A phenylalanine lies on an exposed strand of the target, a bacterial 3-hydroxyacyl-ACP dehydratase, and offers a partner both an aromatic ring to lean on and a backbone to pair with. A 63-residue minibinder sits beside it.

Target sequence: MKFPVPAERLIPHRLPMRLIETLESCDGETGVVRVRSDFGNPFIEGDGTLAAPALLELLAQSYAAVQGYADCCAGEPMRRGYLVGARRVEFFHAAKAKDSLKVEVHAVGSFQGFVVVEGKVLRDGVLLAKGSFKLWIVPNESLRG

Starting binder: MSERFLPRADMALLEVLKTIPLGMEFDFEAELIDTPEIDQAIYIIKKSDGSVINLVYPERKPN

Folding the sequences together gives this model.
């Protein structure tokens, strides 16, 4: 699969809830994701700002794309995942709907279906949000059972 | 398998997260309670000033 990869190929989220556009690069643990810039998502406020909690959803969807890419390359189906925790989350700036945003995510470890991911949301190199996120990726055995 | 890929942001959780000031660091935990009788999410937000927000999100399963 050749980069950039459209996110609709990698994650099950649909418009308007799919907030990301493409997986720009991925080495299996680290991914760079480009954010959609349209006004059609439910996190856009009346003044054109992207609500700060949407930055958390951007991080979650961006790692989902990294995992989806890995699953696709392995010939595996998409798996369900849950954001079950985060540490040292901080929102530094609000974003505007038309901002050109990137998300950088890096998986730092995994244990028994849990993955810890560090992430940043950036606008032209400026940090808008960061955190360390714990995801639970549902094992394939739940699909068999 | 395409029903759900990541925990979706619920509107109730979103409204609570909007109350967190820019520049305030916080931790977040979600607990999913999935029994034959109940399907809930419990969210615990611990802000760096030591305050805690607890949110129980009771929801019927879709369909």
């Amino acid at each position: 699969m050749k980069f950039p990869v459209p996110a609709e190929r990698l994650i099950p989220h649909r418009l308007p809830m799919r907030l990301i556009e493409t997986l720009e690069s991925c080495d299996g643990e680290t991914g760079v994701v480009r954010v959609r810039s349209d006004f059609g998502n439910p996190f856009i406020e009346g003044d054109g700002t992207l609500a700060a909690p949407a930055l958390l959803e951007l991080l979650a969807q961006s790692y989902a794309a990294v995992q989806g890419y890995a699953d696709c390359c392995a010939g595996e189906p998409m798996r369900r995942g849950y954001l079950v925790g985060a540490r040292r989350v901080e929102f530094f700036h609000a974003a505007k709907a038309k901002d050109s945003l990137k998300v950088e995510v890096h998986a730092v470890g995994s244990f028994q279906g849990f993955v810890v991911v560090e992430g940043k949301v950036l606008r032209d190199g400026v940090l808008l949000a960061k955190g360390s996120f714990k995801l639970w990726i549902v094992p394939n055995e739940s699909l068999r059972g | 398998m395409s029903e759900r890929f990541l925990p979706r942001a619920d509107m109730a959780l979103l409204e609570v997260l909007k109350t967190i000031p820019l520049g305030m660091e916080f931790d977040f935990e979600a607990e999913l309670i999935d029994t034959p009788e109940i399907d809930q999410a419990i969210y615990i937000i611990k802000k760096s000033d030591g305050s805690v927000i607890n949110l129980v999100y009771p929801e019927r399963k879709p369909n």

The binder's first strand runs along the target from Val84 to Val89, and the loop leading into it meets that phenylalanine, Phe91. The binder's first helix lies across the target's Phe43, Pro53 and Tyr82. Every structure and outcome here comes from computer prediction, and none from a laboratory measurement.

In each round, a script makes one or two replacements in the binder. The result is compared with the reference, the best design up to that point.

## Round 1: positions 25 and 32

Q: What is the verdict on phenylalanine in place of Glu25 with asparagine in place of Leu32: a help, a hindrance or neither?

A: A hindrance to predicted binding. In the reference, the binder's loop residue Glu25 rests against the target's Arg88, close to the like charge of Glu90, while Leu32 on the first strand touches the target's Tyr82. The variant cannot be placed reliably, so its contacts are unknown. Losing an acid beside an arginine could matter, as could making a hydrophobic contact polar.

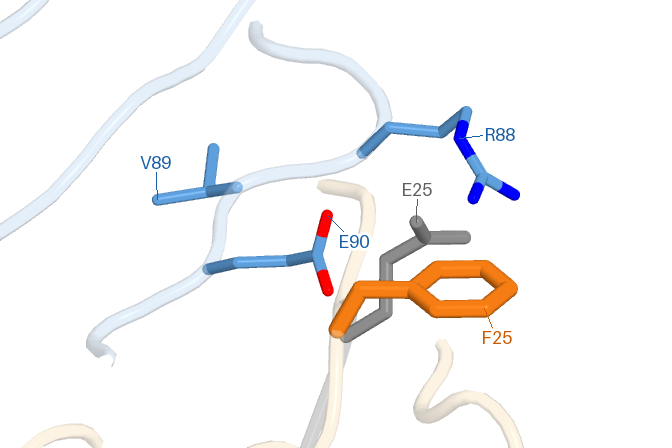
Phenylalanine in place of Glu25 near Arg88, Val89 and Glu90, with the old side chain gray, the new one orange and target residues blue. Only one of the repeated predictions is pictured each time, with dashes for its possible hydrogen bonds; the description keeps to bonds found in a majority of the models.

## Round 2: positions 22 and 27

Q: Plainly put, does tyrosine in place of Leu22 with glutamate in place of Asp27 help or harm binding?

A: It is predicted to help. Leu22, in the binder's loop, touches the target's Phe91 and His93, and the broader tyrosine also reaches Ala52, Phe92 and Ala94. On the strand, Asp27 lies against the target's Arg87 and hydrogen bonds to the backbone of Arg88. The longer glutamate trades that bond for a salt bridge with Arg87.

The pose adjusts, bringing the binder's Met11 onto the target's Met17 and its Phe28 onto Leu56. Either replacement could account for the gain, and both pass into the new reference.

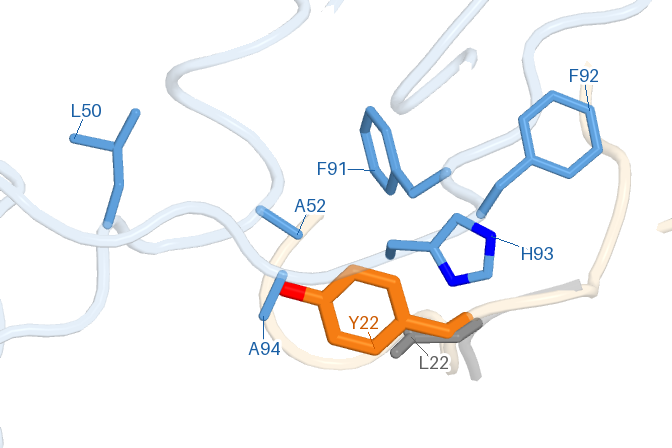
Tyrosine in place of Leu22, with the target's Ala52, Phe91, Phe92, His93 and Ala94.

## Round 3: positions 14 and 25

Q: Does glycine in place of Leu14 with methionine in place of Glu25 hurt or help?

A: It hurts modelled binding. Leu14 extends from the binder's helix onto the target's Phe43 and Pro53, whereas glycine only grazes Pro53. Met25 lies against the target's Arg88 and Glu90 without the charge clash. The binder moves, picking up contacts near its N-terminus, but its Met11 leaves the target's Met17 and Phe43. Stripping a hydrophobic side chain from the helix is a plausible cause, though the pair hides each replacement's share.

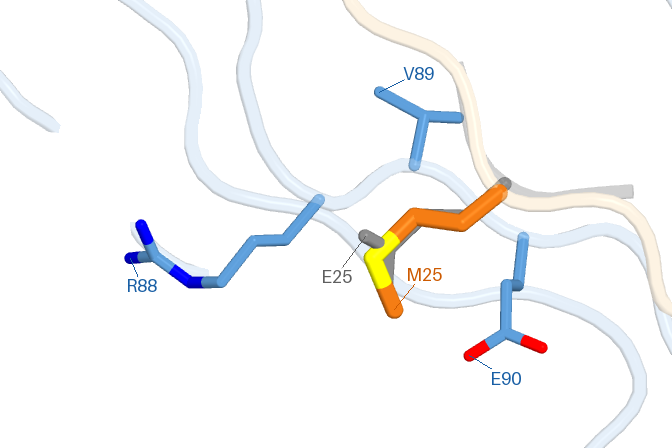
Methionine in place of Glu25, beside the target's Arg88, Val89 and Glu90.

## Round 4: positions 13 and 36

Q: Would phenylalanine in place of Leu13 with tryptophan in place of Pro36 make the binder better?

A: Probably not; the prediction looks worse. On the binder's helix, Leu13 brushes the target's Leu83, and phenylalanine merely brushes Leu56 instead. Loop position 36 makes no lasting contact with either side chain. The extra bulk buys little, and in the altered pose the binder's Met11 loses the target's Met17 while Leu32 loses Val84.

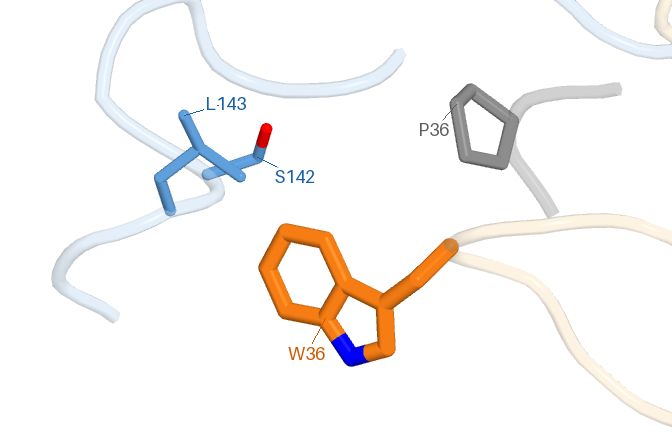
Tryptophan in place of Pro36, with the target's Ser142 and Leu143 and the old binder overlaid on the new pose.

## Round 5: position 23

Q: How would phenylalanine in place of Gly23 change engagement with the target?

A: It greatly weakens predicted engagement. Gly23, in the binder's loop, forms a backbone hydrogen bond with the target's Phe91. With phenylalanine there, no dependable pose emerges. Glycine permits close approach and backbone angles that other residues find costly, so the loop may need its small size, its flexibility or both.

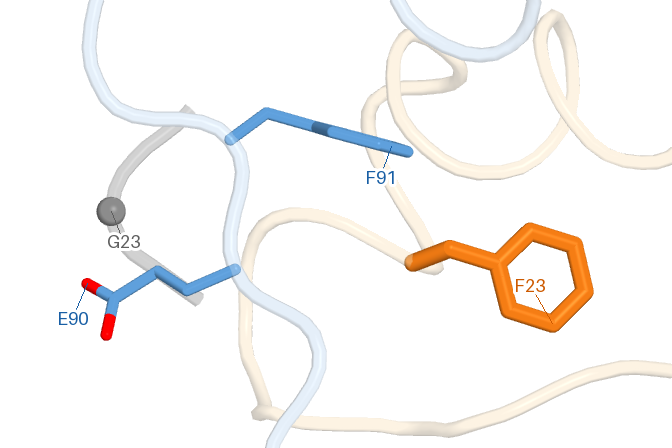
Phenylalanine in place of Gly23, overlaid on the earlier design's pose beside the target's Glu90 and Phe91.

## Round 6: position 30

Q: Is glutamate in place of Ala30 a help, a hindrance or neither?

A: A hindrance, by the prediction. Both residues sit against the target's Val84 and join the binder's strand to it by a backbone hydrogen bond. With glutamate, however, the binder shifts: Leu32 comes off the target's Tyr82 and Val84, and Met11 off Met17. A charged group is probably a poor neighbor for this hydrophobic stretch.

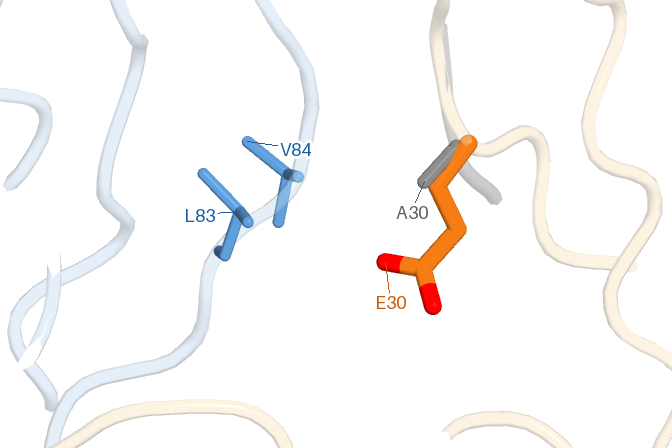
Glutamate in place of Ala30, next to the target's Leu83 and Val84.

## Round 7: positions 23 and 38

Q: Does asparagine in place of Gly23 with methionine in place of Ile38 help or harm binding?

A: The model says it harms. Asn23 keeps the backbone bond to the target's Phe91, perhaps because asparagine tolerates some of glycine's unusual angles. Ile38, on the binder's second strand, touches the target's Tyr82, but methionine finds no stable contact. As the pose changes, the binder's Met11 loses Met17 and Phe43, and Leu32 loses Val84. Either replacement may be responsible.

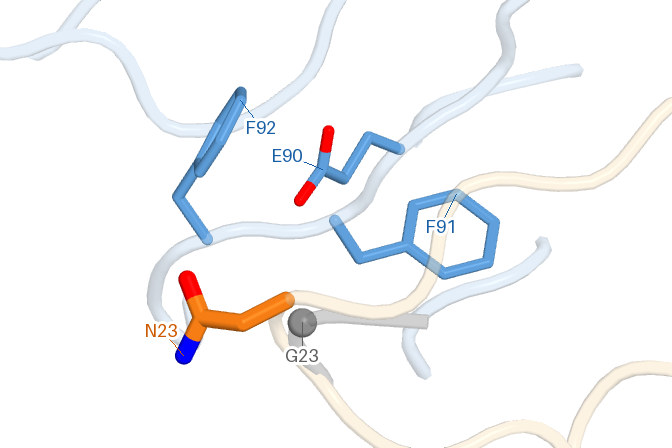
Asparagine in place of Gly23, with the target's Glu90, Phe91 and Phe92.

## Round 8: position 22

Q: Does phenylalanine in place of Tyr22 hurt or help?

A: It hurts computed binding. The ring still meets the target's Ala52 and the run from Phe91 to Ala94, although the binder moves and its Met11 parts from Met17. Only a hydroxyl has been removed, so that group appears to matter, but the local contacts do not reveal why.

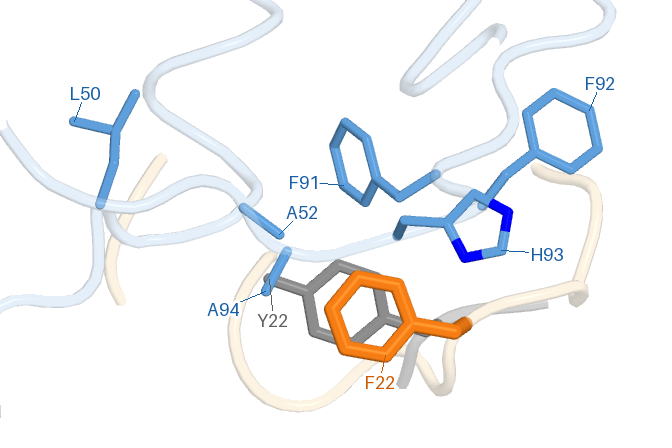
Phenylalanine in place of Tyr22, among the target's Ala52, Phe91, Phe92, His93 and Ala94.

## Round 9: position 32

Q: Would valine in place of Leu32 improve the binder?

A: Probably not; its predicted binding looks worse. In the current reference, the binder's Leu32 spans the target's Tyr82 and Val84. Valine retains only Tyr82. It is still hydrophobic and well suited to a strand, so the likely shortfall is reach.

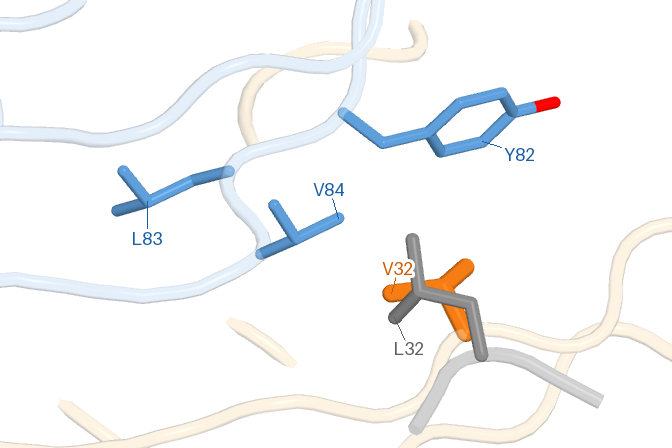
Valine in place of Leu32, beside the target's Tyr82, Leu83 and Val84.

## Round 10: positions 17 and 27

Q: How would tyrosine in place of Leu17 with lysine in place of Glu27 change engagement?

A: It sharply weakens modelled engagement, leaving no trustworthy pose. In the reference, the binder's helix rests Leu17 on the target's Pro53, and Glu27 forms a salt bridge with Arg87. Tyrosine may crowd the first spot, while lysine would set one positive charge against another at the second. Their effects cannot be separated here.

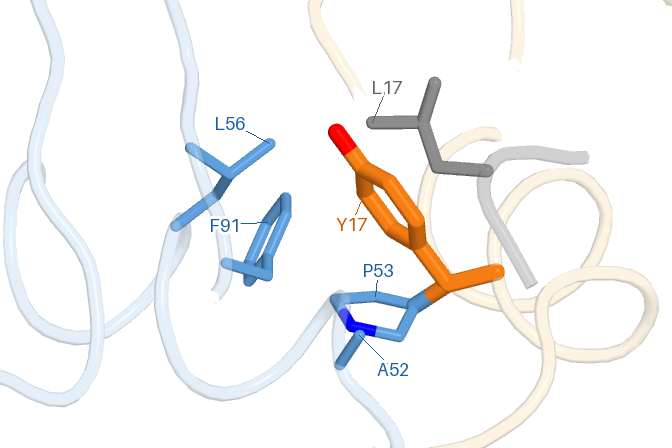
Tyrosine in place of Leu17, with the target's Ala52, Pro53, Leu56 and Phe91.

## Round 11: positions 3 and 24

Q: What is the verdict on aspartate in place of Glu3 with valine in place of Met24?

A: A predicted hindrance. Glu3, early in the binder's helix, has no consistent partner, and aspartate only skims the target's Arg14. At loop position 24, methionine and valine both make light contact with the target's Val89 and Glu90. These small differences do not explain the decline.

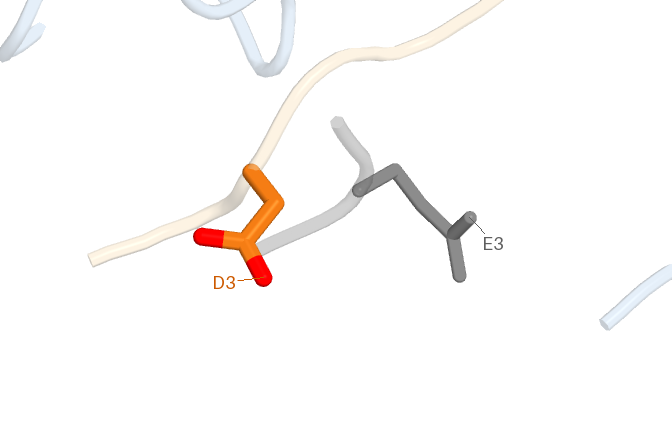
Aspartate in place of Glu3, with the old binder overlaid on the new pose and no target residue near enough to draw.

## Round 12: positions 24 and 38

Q: Does asparagine in place of Met24 with methionine in place of Ile38 help or harm binding?

A: It harms predicted binding severely, and the binder's placement becomes uncertain. In the reference, Met24 only grazes the target's Val89 and Glu90, and Ile38 touches Tyr82. Such modest contacts hardly account for so large a drop. These residues might also support the binder's own fold.

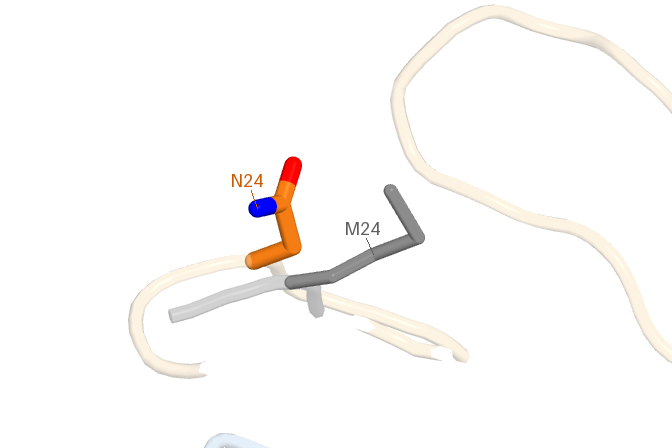
Asparagine in place of Met24, with no target residue within drawing range.

## Round 13: positions 22 and 28

Q: Does phenylalanine in place of Tyr22 with methionine in place of Phe28 hurt or help?

A: It hurts a great deal in the model. Position 22 keeps its neighbors, as in round 8. On the binder's strand, Phe28 covers the target's Leu56, Leu83, Gly85 and Ala86. Methionine preserves the backbone bond to Ala86 but packs only against Leu83. The pose shifts, breaking a salt bridge from the binder's Glu29 to the target's Lys134 and separating Leu32 from Val84.

Phenylalanine at 22 costs less on its own, which suggests that the ring at 28 matters. Its flat face probably suits a surface left open by glycine and alanine.

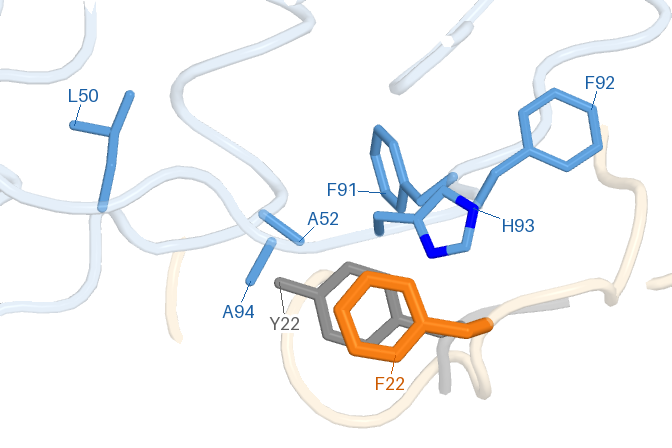
Phenylalanine in place of Tyr22, with the target's Ala52 and Phe91 through Ala94.

## Round 14: positions 25 and 30

Q: Would isoleucine in place of Glu25 with arginine in place of Ala30 make a better binder?

A: Probably not; the computed result is worse. Ile25 lies against the target's Arg88 and Glu90, removing the like-charge encounter. Arg30 keeps alanine's backbone bond and contact with Val84, but the binder's Leu32 loses the target's Tyr82 and Val84. That echoes round 6 and suggests that position 30 dislikes either charge, although isoleucine may contribute.

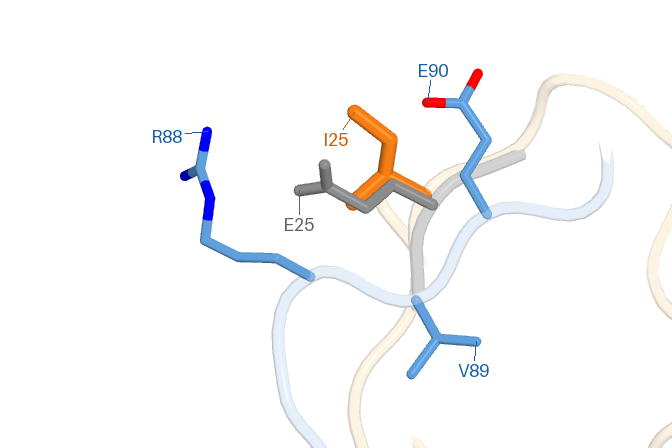
Isoleucine in place of Glu25, near the target's Arg88, Val89 and Glu90.

## Round 15: position 23

Q: How would isoleucine in place of Gly23 change engagement?

A: Predicted engagement weakens drastically. Where the binder's glycine pairs its backbone with the target's Phe91, isoleucine yields no credible pose. A branch so close to the main chain restricts backbone angles, which fits the idea that this loop needs room and freedom to bend.

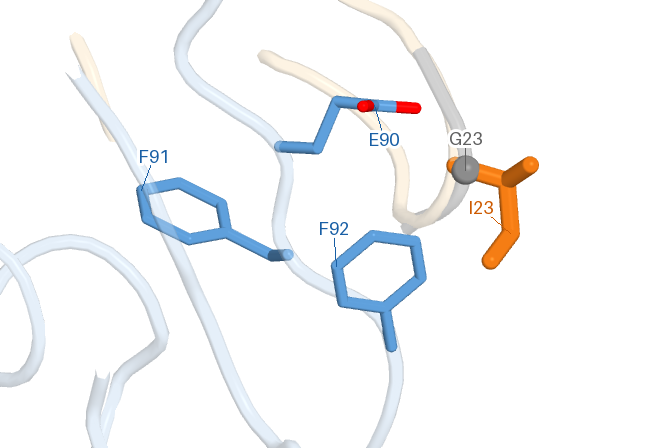
Isoleucine in place of Gly23, beside the target's Glu90, Phe91 and Phe92.

## Round 16: position 7

Q: Is aspartate in place of Pro7 a help, a hindrance or neither?

A: A large help to predicted binding. Pro7, in the binder's helix, simply leans on the target's Tyr82. Aspartate hydrogen bonds to Tyr82 and forms a salt bridge with Arg80. The binder's Leu6 gains the target's Tyr82 and Trp136, and Leu32 trades Tyr82 for Trp136, while Met11 lets go of Met17 and Phe28 of Leu83.

The new charge pairing probably outweighs those losses, and removing proline may also ease the helix. Asp7 joins the reference.

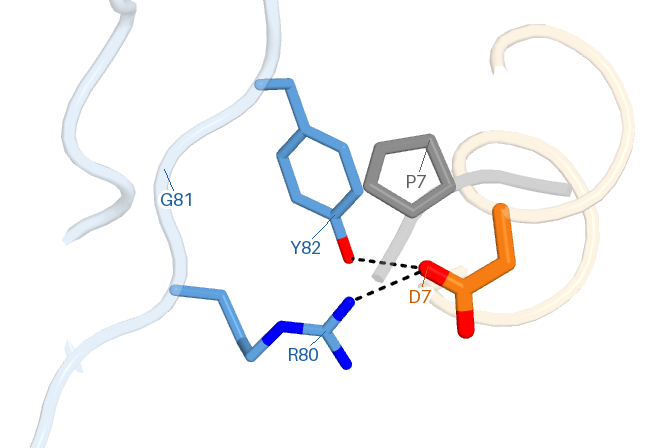
Aspartate in place of Pro7, with the target's Arg80, Gly81 and Tyr82.

## Round 17: positions 10 and 30

Q: Does histidine in place of Asp10 with leucine in place of Ala30 help or harm binding?

A: It helps, according to the prediction. Asp10 on the binder's helix sits near the like-charged Glu57 of the target. Histidine turns that likely repulsion into a hydrogen bond and also touches Leu83. Leu30 keeps the backbone bond and packing at the target's Val84, offering a larger side chain without a charge.

Elsewhere, the binder's Glu3 reaches Arg80 and Phe28 regains Leu83, though the Trp136 contacts and Asp7's bond to Tyr82 disappear. Neither replacement is tested alone, and both are kept.

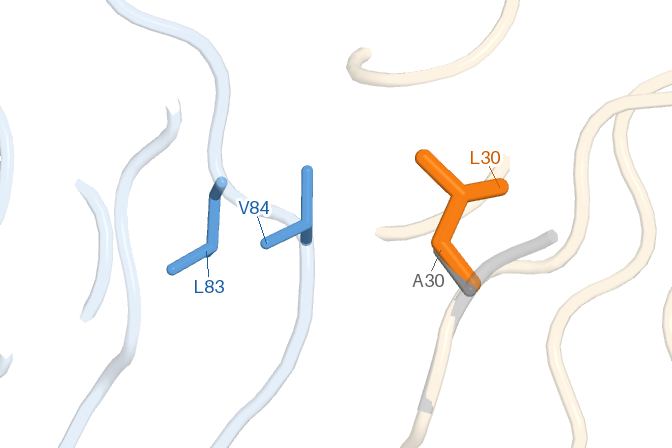
Leucine in place of Ala30, against the target's Leu83 and Val84.

## What the target wants

The best design overall comes from round 17 and carries Asp7, His10, Tyr22, Glu27 and Leu30. Its modelled interface is confident, and its predicted binding is far better than that of the start.

Final binder: MSERFLDRAHMALLEVLKTIPYGMEFEFELELIDTPEIDQAIYIIKKSDGSVINLVYPERKPN

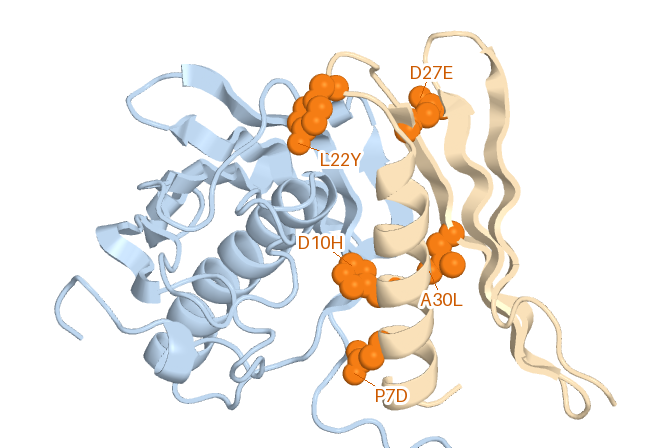
The whole final complex, with the target pale blue, the binder pale orange and side chains that differ from the start shown as orange spheres.

The predictions favor a binder that pairs its backbone with the target's exposed strand through positions 23, 26, 28 and 30. Along that edge they favor tyrosine at 22 beside the target's Phe91 to Ala94, glycine at 23, and an aromatic ring at 28 over Gly85 and Ala86. Position 30 appears to want an uncharged, hydrophobic side chain against Val84. An acid at 27 is a sensible match for Arg87, although that salt bridge is absent from the final model.

On the binder's helix, the clearest predicted gain comes from aspartate at 7, facing the target's Arg80. With less certainty, the models favor a hydrogen bond donor at 10 for Glu57, and leucines at 14 and 17 over Pro53.

The predictions argue against bulk at 23, charge at 30, removing the hydroxyl at 22 and shortening Leu32. They also give no support to making Glu25 hydrophobic, though that is only tried alongside other replacements. Despite lying near the target's Glu90, it forms a salt bridge with Lys130 in the final model.